The target is a bacterial aminotransferase class I/II-fold pyridoxal phosphate-dependent enzyme.

Target sequence: MARPTRILLADDVALPETLAIYESFSKKRELMIARTRAMGMHLDREPDGTFYCFVSLRDLPEPLTDGMAFFRAALEKKVICVPGRFFDVNPGQRRAPHWSRFRQYVRLSFGPEIAEVERGLDRLEAMIREA

Starting binder sequence: DGLSEEEEIEEIFELVERQMERKEDAQDRNQELMQKVYEDYLEESDDKDLEKFEEEMEKIMKKQEKYLEKFFNRMKKKIKDMVKELNEDYTFLA

However plausible they seem, the structures and binding effects described here are computed, not measured.

## Trial 1: positions 12 and 13

In the binder's first helix, Ile12 rests against target Leu75, and Phe13 against target Met68, Phe71 and Arg72. What does p.Ile12Met + p.Phe13Leu do?

Prediction: The pair is computed to be unfavorable, so the starting design remains the running best. Met12 still meets target Leu75, while Leu13 trades target Met68 for Leu75. Leucine may cover this patch less fully than a ring, though either edit could be responsible.

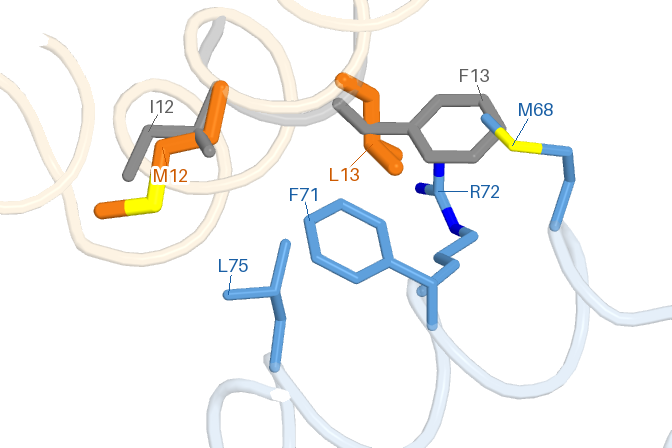
Edits p.Ile12Met + p.Phe13Leu beside target Met68, Phe71, Arg72 and Leu75, with old side chains gray, new ones orange and target residues blue. Throughout, dashed lines are the polar contacts of just the one model drawn; the text goes by what most predictions agree on, which may be fewer bonds.

## Trial 2: position 93

Leu93, in the binder's tail loop, contacts target Val79 and Gly120 and forms backbone hydrogen bonds with target Ile80 and Ser109. How does p.Leu93Ser fare?

Prediction: It is predicted to diminish binding sharply and is discarded. The model cannot place the binder reliably. Serine can offer the same backbone bonds, so the missing hydrophobic bulk is the likely cause.

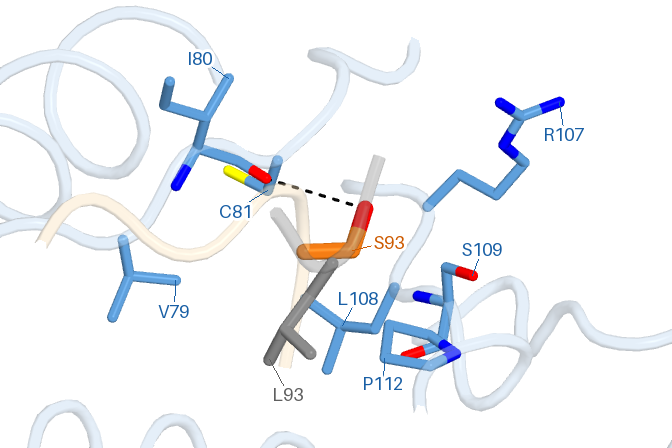
Edit p.Leu93Ser with target Val79, Ile80, Leu108 and Ser109.

## Trial 3: positions 9 and 89

Binder Ile9 lies against target Leu75 and Glu76, while Asp89 in the tail forms a salt bridge and a backbone hydrogen bond with target Arg123. What follows from p.Ile9Tyr + p.Asp89Thr?

Prediction: These edits are predicted to impair binding and are dropped. Tyr9 keeps its neighbors and adds a hydrogen bond to target Glu76's backbone. Uncharged Thr89 retains the backbone bond but loses the salt bridge, which may outweigh that gain.

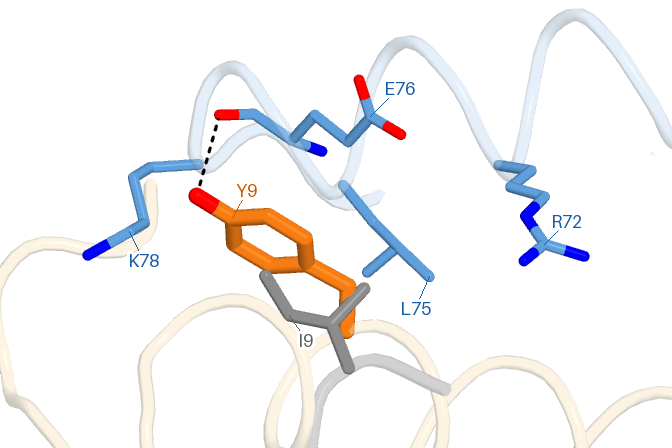
Edit p.Ile9Tyr with target Arg72, Leu75, Glu76 and Lys78.

## Trial 4: positions 13 and 89

Binder Phe13 covers target Met68, Phe71 and Arg72, and binder Asp89 pairs with target Arg123. What is the effect of p.Phe13Arg + p.Asp89Met?

Prediction: The combination is computed to be highly unfavorable and is not kept. No trustworthy bound arrangement emerges. Arg13 would put a positive charge on a largely hydrophobic patch beside target Arg72, and Met89 cannot form a salt bridge; both may contribute.

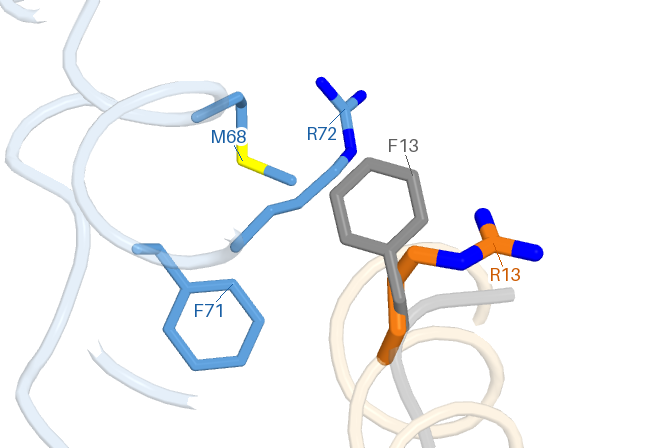
Edit p.Phe13Arg with target Met68, Phe71 and Arg72.

## Trial 5: position 92

Phe92, in the binder's tail, leans on target Ile80, and its backbone hydrogen-bonds to target Glu116. What happens with p.Phe92Val?

Prediction: This edit is predicted to improve binding, giving a new running best. Val92 only grazes target Ile80 and Pro112. Elsewhere, binder Lys23 and Glu24 gain hydrogen bonds to target Asp88's backbone and His98, respectively, while other contacts disappear. The local contacts do not explain the gain; perhaps a smaller side chain lets the binder settle differently.

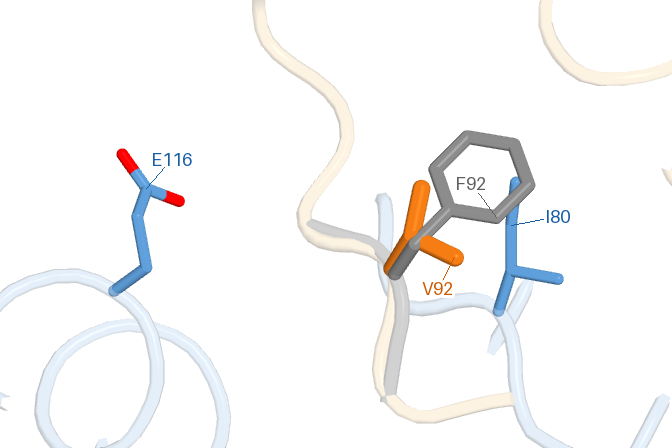
Edit p.Phe92Val with target Ile80 and Glu116.

## Trial 6: positions 68 and 94

Leu68, in the binder's second helix, touches target Val89. The binder's terminal Ala94 contacts target Ile80 and Cys81, with a backbone hydrogen bond to Ile80. How does p.Leu68Met + p.Ala94Gly compare with the running best?

Prediction: Computed to be unfavorable, the pair is set aside. Met68 still reaches target Val89, and Gly94 keeps the backbone bond but loses alanine's packing. That loss may matter here, although the methionine could share the blame.

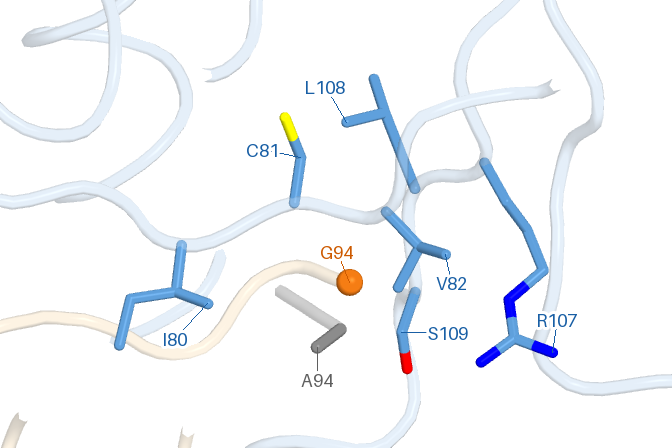
Edit p.Ala94Gly with target Ile80, Cys81 and Val82.

## Trial 7: positions 17 and 93

Glu17, in the binder's first helix, touches target Met68, and binder Leu93 sits against target Val79 and Gly120. What comes of p.Glu17Lys + p.Leu93Phe?

Prediction: Together they are predicted to boost binding, and both join Val92 in the running best. Lys17 still touches target Met68. Phe93 keeps leucine's contacts and backbone bonds and also reaches target Met32, Leu108, Val117 and Leu124. Better filling of this hydrophobic pocket is a plausible reason, though the edits are not tested separately.

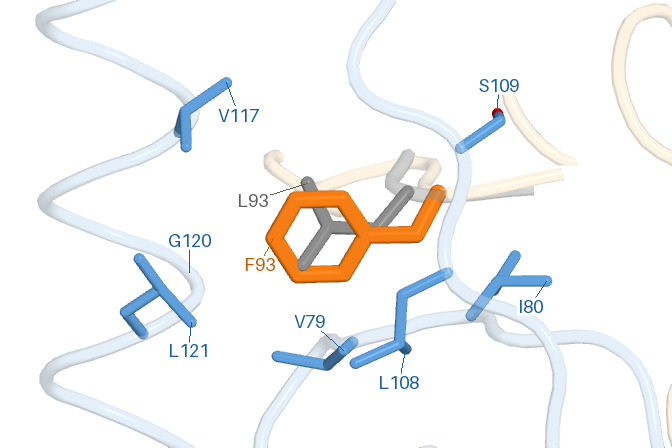
Edit p.Leu93Phe with target Val79, Leu108, Val117 and Gly120.

## Trial 8: positions 28 and 94

Binder Asp28, in the first helix, forms a salt bridge with target Arg94, and binder Ala94 now holds target Ser109 through a backbone hydrogen bond. What does p.Asp28Asn + p.Ala94Gly change?

Prediction: Binding is predicted to stay about the same, and the running best stands. Asn28 hydrogen-bonds to target Arg94 and the backbone of Pro97, perhaps offsetting the lost bridge. Gly94's backbone bonds to target Arg107 and Ser109. Unlike in trial 6, alanine has no packing to lose, which may explain the tolerance.

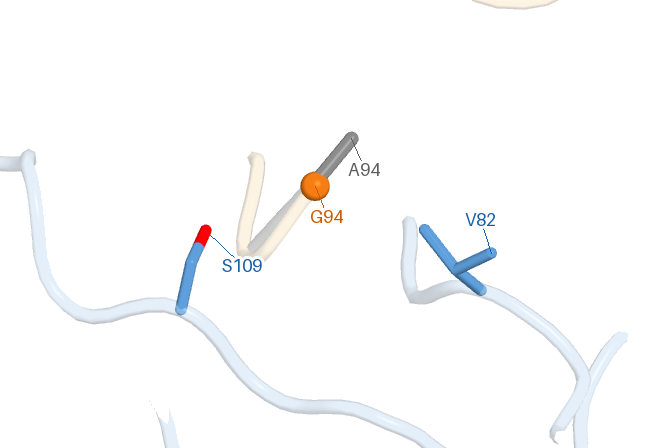
Edit p.Ala94Gly with target Val82 and Ser109.

## Trial 9: positions 90 and 93

In the binder's tail, Tyr90 lies over target Lys78 and Ile80, and Phe93 occupies the pocket around target Val79. How does p.Tyr90Ser + p.Phe93Met turn out?

Prediction: The edits are predicted to diminish binding and are left behind. Ser90 hardly reaches the target. Met93 gains target Leu121 but loses Leu108, Val117 and Leu124. Removing either ring could account for the decline.

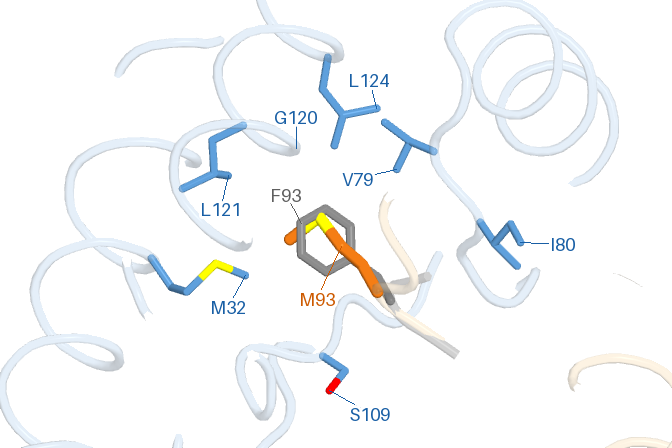
Edit p.Phe93Met with target Met32, Val79, Gly120, Leu121 and Leu124.

## Trial 10: positions 23 and 91

Binder Lys23, in the first helix, rests on target Phe86 and hydrogen-bonds to the backbone of target Phe86 and Asp88. Binder Thr91 bonds to target Glu116, Arg123 and the Lys78 and Ile80 backbone, and nestles against Glu116 and Gly120. What results from p.Lys23Ile + p.Thr91Ser?

Prediction: This pair is predicted to impair binding severely and is rejected. Ile23 still touches target Phe86, but its side chain cannot hydrogen-bond. Ser91 keeps its backbone bonds and target Arg123, and meets Val79, but loses Glu116 and Gly120. Both sites probably depend on precisely placed polar groups.

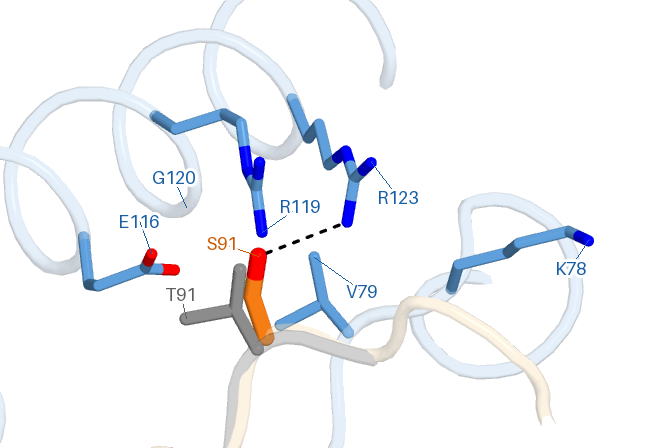
Edit p.Thr91Ser with target Lys78, Val79, Glu116, Gly120 and Arg123.

## Trial 11: positions 93 and 94

Binder Phe93 fills the target's pocket, and the backbone of binder Ala94 bonds to target Ser109. What about p.Phe93Ile + p.Ala94Phe?

Prediction: Moving the ring along is computed to be unfavorable, so the running best is unchanged. Ile93 keeps its backbone pairing but packs against only target Val79 and Leu108. Phe94 gives up the Ser109 bond and settles on target Ile80, Cys81 and Val82, apparently too little compensation for an emptier pocket.

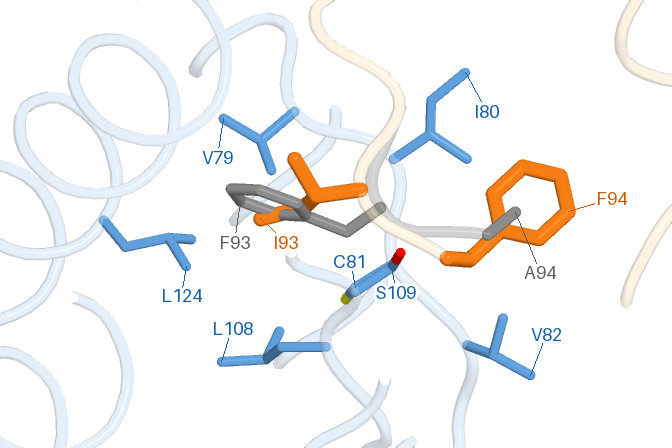
Edits p.Phe93Ile + p.Ala94Phe with target Val79, Ile80, Cys81, Val82 and Leu108.

## Trial 12: positions 10 and 72

Binder Glu10 forms a salt bridge with target Arg72, while Phe72, in the binder's second helix, contacts target Phe86, Phe87 and Arg107. Where does p.Glu10Leu + p.Phe72Asn lead?

Prediction: The pair is predicted to diminish binding greatly and goes no further. The binder shifts: Leu10 lands on target Met68, Phe71 and Phe86, and Asn72 touches target Tyr52 and hydrogen-bonds to Arg107. The salt bridge and aromatic packing may both help hold the helices in place.

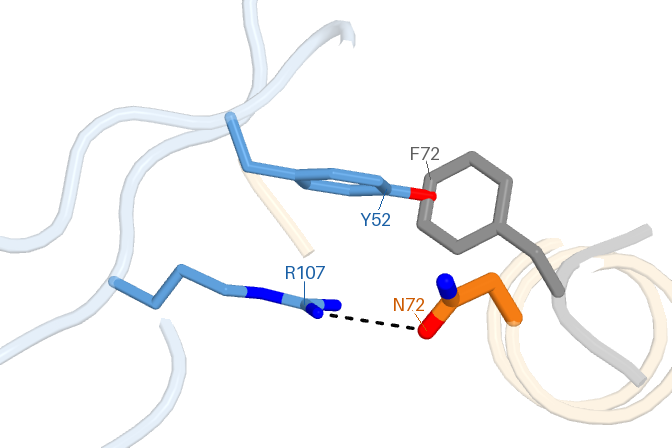
Edit p.Phe72Asn with target Tyr52 and Arg107, the earlier binder overlaid on the new pose.

## Trial 13: positions 12 and 21

Along the binder's first helix, Ile12 meets target Leu75 and Glu21 meets target His98. How does p.Ile12Met + p.Glu21Asn perform?

Prediction: It is computed to be unfavorable and is not adopted. Met12 only brushes target Leu75 and Ile80, and the shorter Asn21 leaves target His98 and skims Arg85. Looser packing is a likely cause. Met12 also appears in the unfavorable trial 1, but is never tested alone.

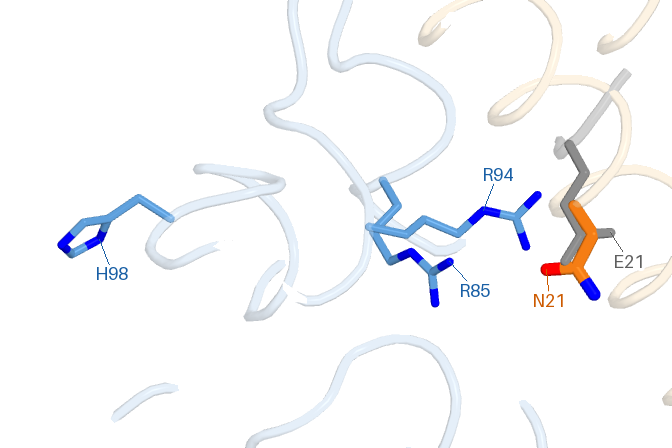
Edit p.Glu21Asn with target Arg85, Arg94 and His98.

## Trial 14: positions 27 and 93

Binder Gln27, in the first helix, touches target Pro91 and hydrogen-bonds to target Asp88's backbone; binder Phe93 sits in the hydrophobic pocket. What is expected of p.Gln27Ile + p.Phe93Leu?

Prediction: These edits are predicted to impair binding strongly, and neither is retained. Ile27 contacts target Val89 and Pro91 without the hydrogen bond, and Leu93's packing shrinks back to target Val79 and Gly120. This fits a preference for phenylalanine, though the lost glutamine may add to the cost.

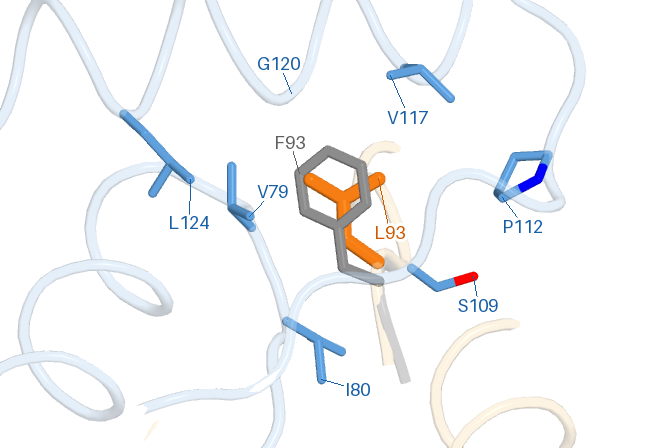
Edit p.Phe93Leu with target Val79, Val117, Gly120 and Leu124.

## Trial 15: positions 13 and 68

Binder Phe13 lies on target Met68, Phe71 and Arg72, while binder Leu68 now scarcely reaches target Val89. What does p.Phe13Tyr + p.Leu68Val bring?

Prediction: The pair is computed to be favorable and enters the running best. Tyr13 preserves the ring's contacts, Val68 fits against target Phe87 and Val89, and binder Val16 and Gln19 gain contact with target Phe86. Snugger packing along this target segment may be the reason, but neither edit can be credited alone.

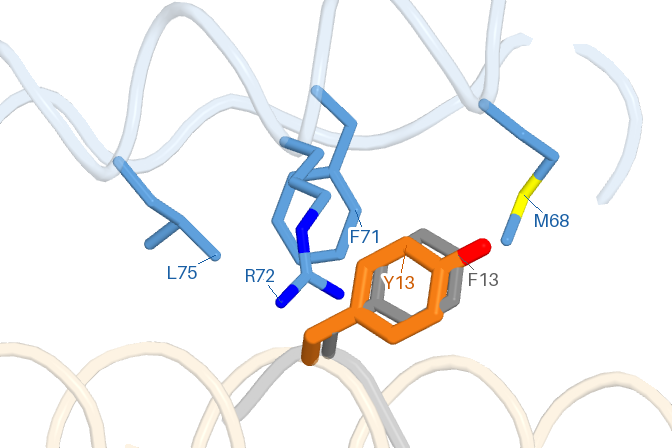
Edit p.Phe13Tyr with target Met68, Phe71, Arg72 and Leu75.

## Trial 16: positions 35 and 94

Gln35, in the binder's first helix, has no lasting contact with the target, and binder Ala94's backbone bonds to target Ser109. What is the outcome of p.Gln35Asp + p.Ala94Ile?

Prediction: The pair is computed to be roughly neutral and is not carried forward. Asp35 likewise finds no steady partner. Ile94 keeps the backbone bond and adds packing on target Ile80 and Val82, perhaps offset by losses elsewhere, including binder Glu8's salt bridge with target Lys78.

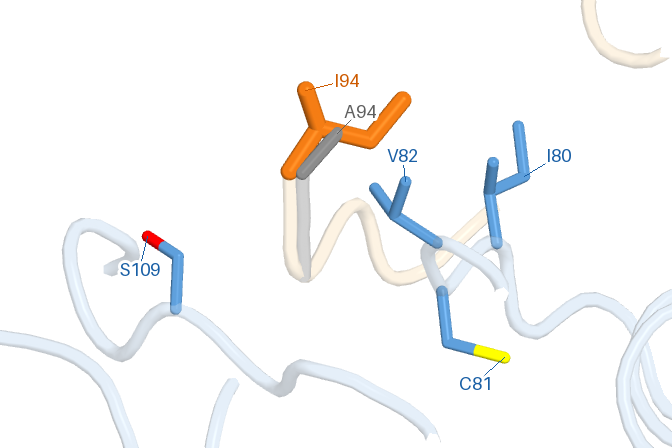
Edit p.Ala94Ile with target Ile80, Cys81, Val82 and Ser109.

## What the predictions favor

The overall best design comes from trial 15 and carries p.Phe13Tyr + p.Glu17Lys + p.Leu68Val + p.Phe92Val + p.Leu93Phe. It is predicted to bind far better than the starting design, with a confidently modelled interface.

Final binder sequence: DGLSEEEEIEEIYELVKRQMERKEDAQDRNQELMQKVYEDYLEESDDKDLEKFEEEMEKIMKKQEKYVEKFFNRMKKKIKDMVKELNEDYTVFA

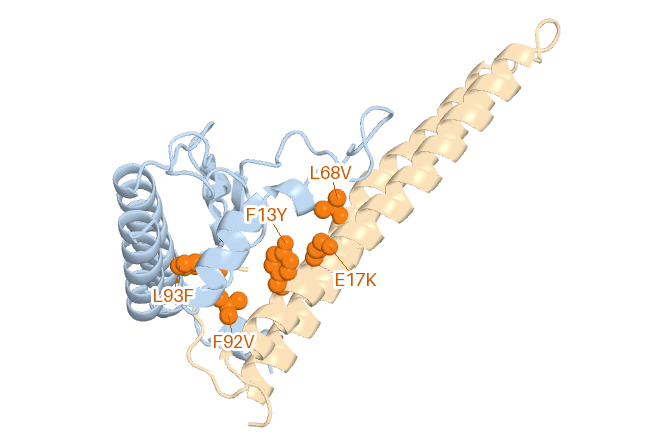
The final complex, with the target pale blue, the binder pale orange and side chains that differ from the start as orange spheres.

In the binder's tail, the predictions favor backbone pairing with target Lys78, Ile80 and Ser109, and a large hydrophobic side chain at 93, with phenylalanine the best tried. They prefer valine to phenylalanine at 92, and support keeping binder Asp89, Tyr90 and Thr91. Position 94 can tolerate different sizes.

On the binder's helices, they favor an aromatic ring at 13 over target Met68, Phe71 and Arg72, isoleucine at 12, and Val68 and Phe72 against target Phe87. Binder Glu10 supplies a salt bridge, while Lys23 and Gln27 hydrogen-bond to the target's backbone. Most of these preferences are inferred from paired edits.

The predictions argue against a small polar residue at 93, a positive charge at 13, a polar replacement at 72, and trading the binder's polar contacts at 10, 23, 27 or 89 for hydrophobic ones.